The target is a DUF3846 domain-containing protein.

Target sequence: MSTTCTALIVPARLSQPVRTETIIPSLPTLQALVEGNIEAITRGEWHAYLNEEGKIINLPANIRAGHLFRETGLYLNDIFCGDVVFLGQGTHGEEADVPDYLIGLAEDLFDAQLSA

Starting minibinder sequence: SYEEAIKKYEKVLKFLLKAEEIDQETENKVAQVSWQAYLKFPKKKAKKLLNSIKELADWDEDLYSMIEELIEVLEEEIEEEENN

Computed backbone of the complex, before any changes:
Amino acid sequence: MSTTCTALIVPARLSQPVRTETIIPSLPTLQALVEGNIEAITRGEWHAYLNEEGKIINLPANIRAGHLFRETGLYLNDIFCGDVVFLGQGTHGEEADVPDYLIGLAEDLFDAQLSA
Amino acid sequence: SYEEAIKKYEKVLKFLLKAEEIDQETENKVAQVSWQAYLKFPKKKAKKLLNSIKELADWDEDLYSMIEELIEVLEEEIEEEENN
Repeated sequence: MSTTCTALIVPARLSQPVRTETIIPSLPTLQALVEGNIEAITRGEWHAYLNEEGKIINLPANIRAGHLFRETGLYLNDIFCGDVVFLGQGTHGEEADVPDYLIGLAEDLFDAQLSA
Repeated sequence: SYEEAIKKYEKVLKFLLKAEEIDQETENKVAQVSWQAYLKFPKKKAKKLLNSIKELADWDEDLYSMIEELIEVLEEEIEEEENN
């Protein structure tokens, strides 16, 4: 059986709350979560998966992901589009649970309860 | 000056919000311009700009919520600056 990880999922539409999910971080699962082929952004102990064509196919802009990227030191001029999936990564790039500090940042930024 | 740039951003946002049809592409343009204003301008000026256009978006729940989210983050950032 495949190993599972805790993911932080940040939907683009604000009517959908940010959430955590336990997932098998396989390609099909990640593709289903972002509704298409994936692109990755890697930052230290975490990486984020998003739809590689999100802007081209006009998926909704993801303001909350933009705030999380900024709060972790990634200063992008453009906003990403579509749902974003955050996972942790190990020293060799293996998939891991999303770091607790990212969950805490999301709770603070979006007034959410994710750890209960 | 910031005043001249703010007027340009306001004009662009109002133009986009008055489009005959607002599809997801136009919503994303509003989001992009709003995000750029959030990044570029002093926090109080960005808040004032976003408040001024928020009412034009009240018919579109997604746009209104996005603009409100930016305003809320700005309000928190302003409060932190004033408490330090």

All structures and binding effects described here are inferred by computation, not observed in experiments.

## Mutant 1

Problem: The starting binder is the first template, the design to beat. How do Q24D and L39W, both in its helix 2, affect it?

Solution: The mutant scores far below the template and has no reliable bound structure. Originally, Q24 hydrogen-bonds to target R13 and rests on target N58 and P60, while L39 meets target R70 and N77. Aspartate may be too short, or tryptophan too bulky.

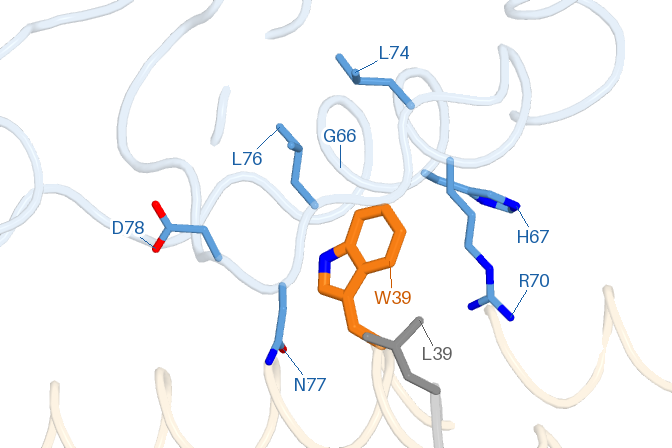
L39W near target R70, L76 and N77, with the old side chain gray, the new one orange and target residues blue. In every panel, a dashed line is a polar contact in that particular model; the text follows the consensus of the predictions, so the two can differ.

## Mutant 2

Problem: What does a smaller ring do in helix 2, with W35H?

Solution: It is predicted to be severely damaging, leaving the binder's placement uncertain. W35 lies against target G66, H67, R70 and I79 and hydrogen-bonds to the target's N77 backbone. Histidine probably cannot cover that surface and reach the backbone too.

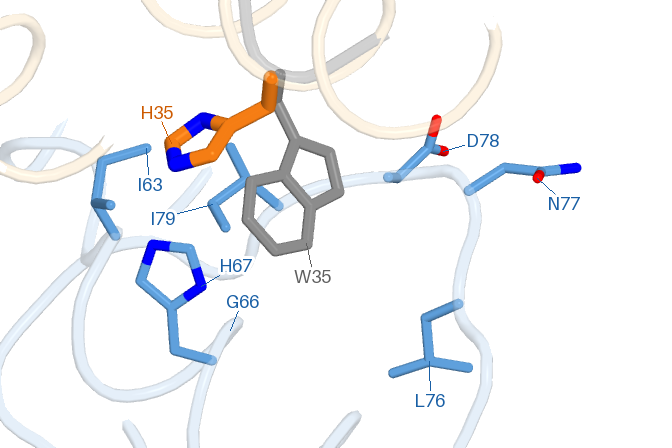
W35H overlaid on the template's pose, beside target G66, H67, N77 and I79.

## Mutant 3

Problem: How does V73L, one carbon larger, fare in helix 4?

Solution: It is inferior by the score. Both side chains touch target H67, although binder Y38 loses its own contact with that residue. Leucine's extra reach finds no new partner.

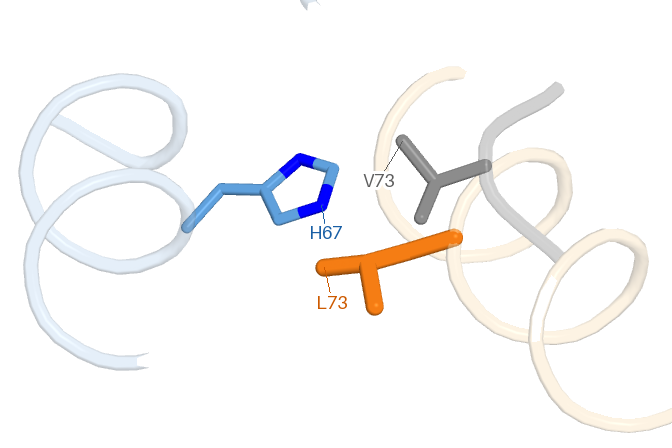
V73L beside target H67.

## Mutant 4

Problem: What happens when helix 2 takes E25R, Y38W and L39V?

Solution: The result is a poorer predicted binder. R25 and W38 keep their predecessors' partners, but the shorter V39 only grazes target R70 and N77. Binder Q36 moves its hydrogen bond from the target's N77 backbone to D78, and W35 loses target H67. Looser packing may contribute, though no substitution is tested alone.

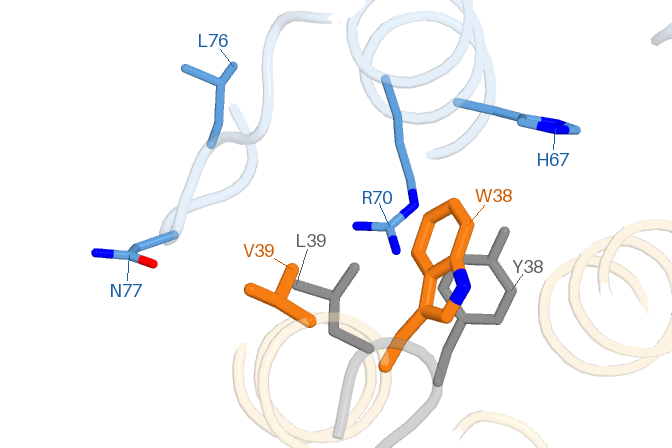
Y38W and L39V with target H67, R70, L76 and N77.

## Mutant 5

Problem: Do Q24S and Q32F in helix 2, with E69D in helix 4, help or hurt?

Solution: They are predicted to be highly damaging, and no convincing complex emerges. Q32 and E69 only skim the target, whereas serine may fall short of Q24's hydrogen bond to target R13. The bulk of F32 could also matter.

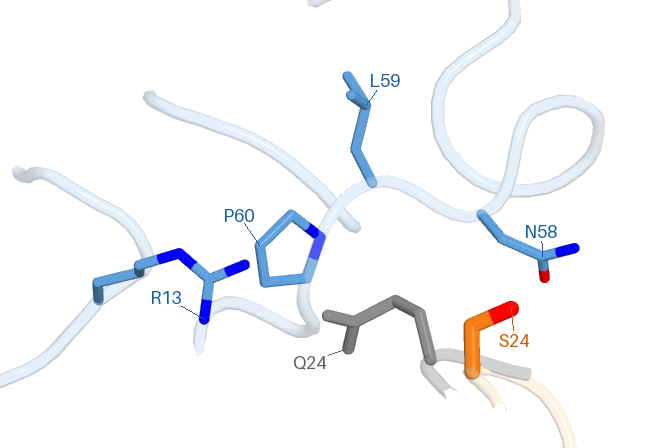
Q24S superimposed on the template's pose, near target R13, N58 and P60.

## Mutant 6

Problem: How does leucine's isomer perform in helix 4, with V73I?

Solution: It scores above the template and replaces it. I73 still touches target H67, binder E69 gains target L14, and binder W35 and Y38 both lose H67. Isoleucine keeps valine's branching near the backbone, which may fit better than leucine's shape, but the contacts do not settle this.

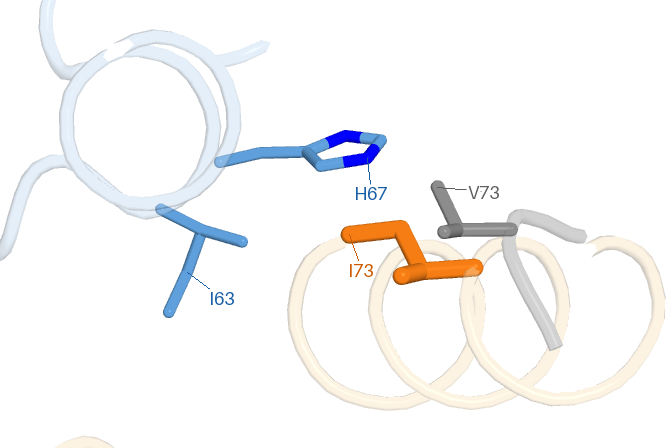
V73I with target I63 and H67.

## Mutant 7

Problem: With I73 in place, what do E25K and Y38R in helix 2 and E69F in helix 4 do?

Solution: The trio is predicted to be advantageous and joins the template. Where E69 met target L14, F69 nestles against target I63, R64 and F110, plausibly burying nonpolar surface. K25 retains target N58, binder N28 gains target P60, and binder W35 gains target I63 and H67. R38, however, brings a positive charge near target R70. No single substitution can take the credit.

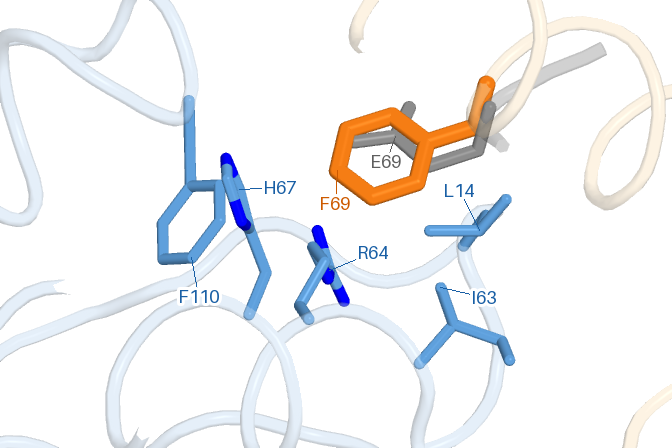
E69F among target L14, I63, R64 and F110.

## Mutant 8

Problem: How does helix 2 respond to K25L and N28D?

Solution: The mutant is far inferior by the score, with no dependable placement. In the template, K25 touches target N58, and N28 hydrogen-bonds to the target backbone at L59 and A61. Aspartate's charged side chain cannot donate hydrogen bonds, a likely problem, though K25L may contribute.

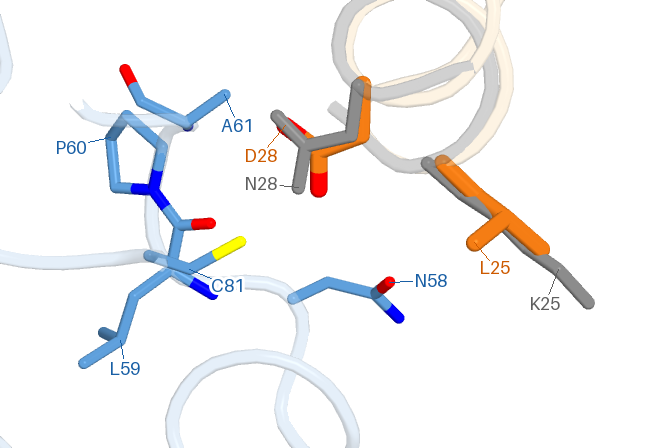
N28D and K25L overlaid on the template's pose, near target N58, L59 and A61.

## Mutant 9

Problem: What about N28W, A31T and L39Q, all along helix 2?

Solution: This is a much poorer predicted binder, whose position is unresolved. Tryptophan probably cannot reproduce N28's bonds to the target backbone. Threonine also adds bulk close to the target, and glutamine makes the contact with target R70 and N77 more polar.

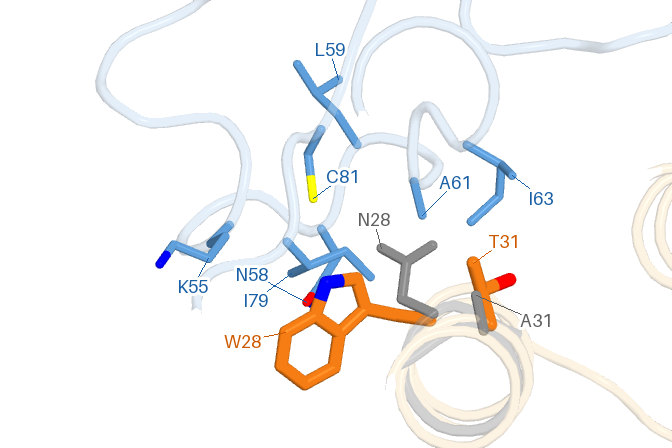
N28W and A31T near target L59, A61, I63 and I79.

## Mutant 10

Problem: What follows from making helix 2 more positive with Q24R and E27N?

Solution: The mutant scores far below the template. R24 hydrogen-bonds to the target's N58 backbone and lies along that loop, but Q24's bond to target R13 gives way to two neighbouring positive charges. E27N also removes an acid near R13, so repulsion is a reasonable explanation.

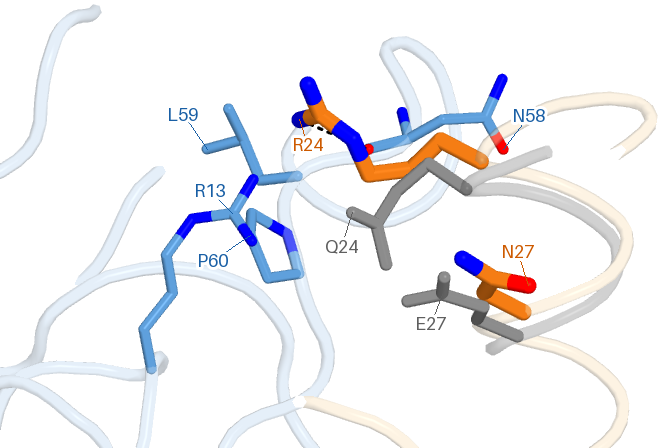
Q24R and E27N with target R13, N58, L59 and P60.

## Mutant 11

Problem: How do A31Q in helix 2 and D62G and S65D in helix 4 fare together?

Solution: They are predicted to be very damaging, and give no trustworthy complex. Glycine removes the acid that forms a salt bridge with target R13 and may loosen the helix. Q31 could also crowd target A61, I63 and I79, and D65 puts a charge near the target's nonpolar L14.

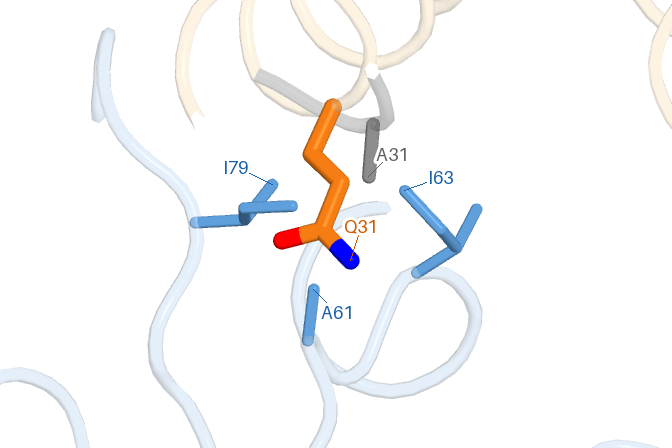
A31Q superimposed on the template's pose, beside target A61, I63 and I79.

## Mutant 12

Problem: What does a polar ring do in helix 4, with F69H?

Solution: It is greatly inferior by the score. H69 keeps target I63 and R64 but trades target F110 for L14. Binder R38 gains a hydrogen bond to target H67, while W35 and Q36 lose theirs to the target's N77 backbone. This lone substitution suggests that the patch prefers a nonpolar side chain.

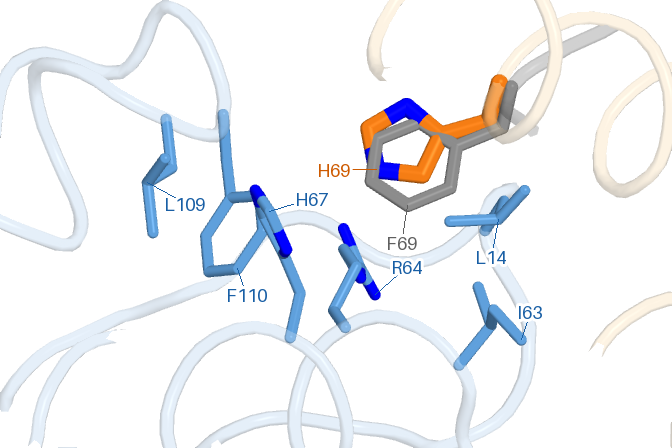
F69H among target L14, I63, R64 and F110.

## Mutant 13

Problem: What is the effect of D58K in helix 3 with M66I in helix 4?

Solution: The mutant is superior by the score and becomes the template. Binder position 58 makes no lasting target contact either way, and I66 rests on target I63 as methionine did. Binder Q32 gains packing against target D78, and D62 against target R13. A less flexible side chain at 66 may help, but the two effects cannot be separated.

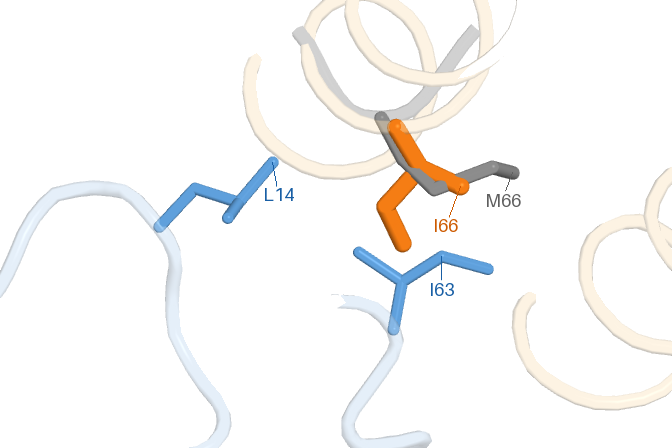
M66I beside target L14 and I63.

## Mutant 14

Problem: How does this template take A31D and L39K in helix 2, plus F69W in helix 4?

Solution: The mutant scores far below it, without a credible bound arrangement. Aspartate may bury a charge near target A61 and I79, and lysine may repel target R70. Tryptophan could overfill F69's site, which now comprises target I63, R64, H67 and F110.

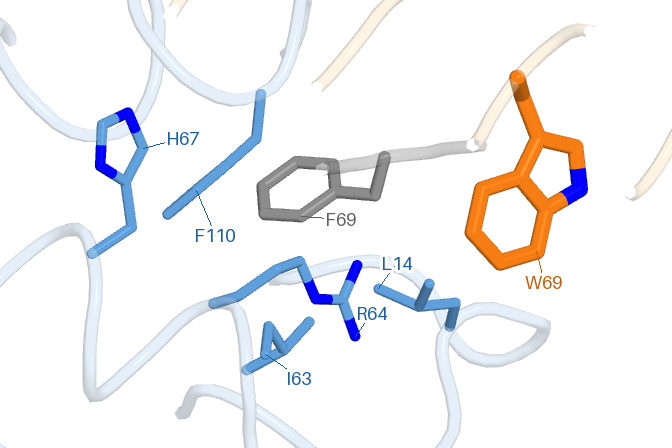
F69W overlaid on the template's pose, among target I63, R64, H67 and F110.

## Mutant 15

Problem: What comes of pairing R38M in helix 2 with F69A in helix 4?

Solution: The pair is predicted to be damaging. M38 removes a positive charge beside target R70, but binder K43 now sits near it instead. Alanine keeps only target I63 of F69's partners, and binder E27 loses a salt bridge that it makes with target R13 in the template. The losses probably outweigh any relief from repulsion.

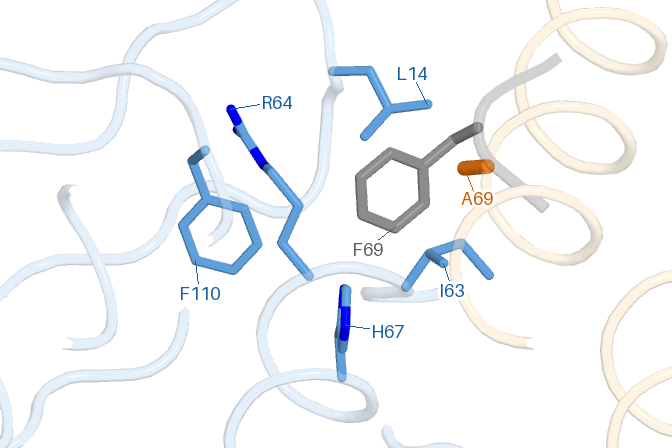
F69A with target I63, R64, H67 and F110.

## Mutant 16

Problem: How does N28M alone affect helix 2?

Solution: It yields a far poorer predicted binder. Methionine reaches target C81 but forfeits the hydrogen bonds to the target's L59 and A61 backbone, and binder Q24 loses its bond to target R13. Nonpolar contact apparently cannot replace this polar anchor.

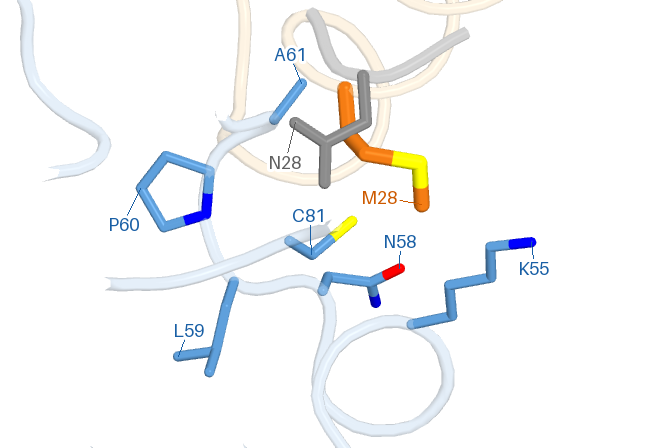
N28M near target L59, P60, A61 and C81.

## What the predictions favor

The best design is mutant 13, which carries E25K, Y38R, D58K, M66I, E69F and V73I. It scores far above the start, and its interface is confidently predicted.

Final sequence: SYEEAIKKYEKVLKFLLKAEEIDQKTENKVAQVSWQARLKFPKKKAKKLLNSIKELAKWDEDLYSIIEFLIEILEEEIEEEENN

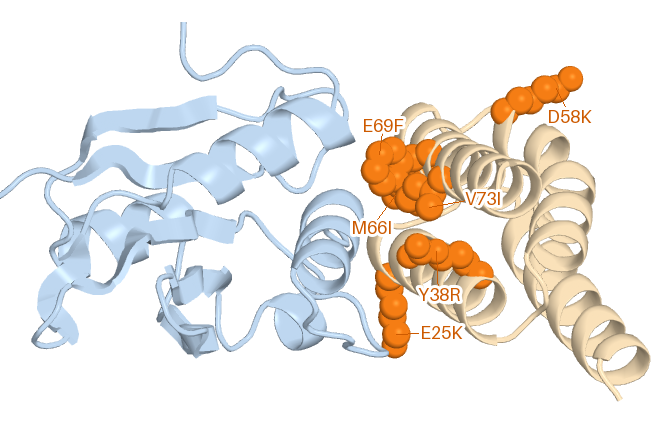
The final complex, with the target pale blue, the binder pale orange and side chains that differ from the start as orange spheres.

On binder helix 2, the predictions favor neutral amides facing the target's loops: Q24 for R13, N28 for the L59 and A61 backbone, and Q36 for the N77 backbone. They also favor the broad ring of W35 across target I63, G66, H67, R70 and I79, with L39 alongside.

On helix 4, they favor an acid at 62 to pair with target R13, and nonpolar I66, F69, L70 and I73 over the target helix bearing I63 and H67. Single substitutions directly support N28, W35, F69 and I73, while the other preferences rest on combined changes or contacts alone.

The predictions disfavor replacing N28, putting histidine at 35 or 69, or using leucine at 73. Less certainly, they argue against a positive charge at 24, enlarging A31, and giving up L39 or D62.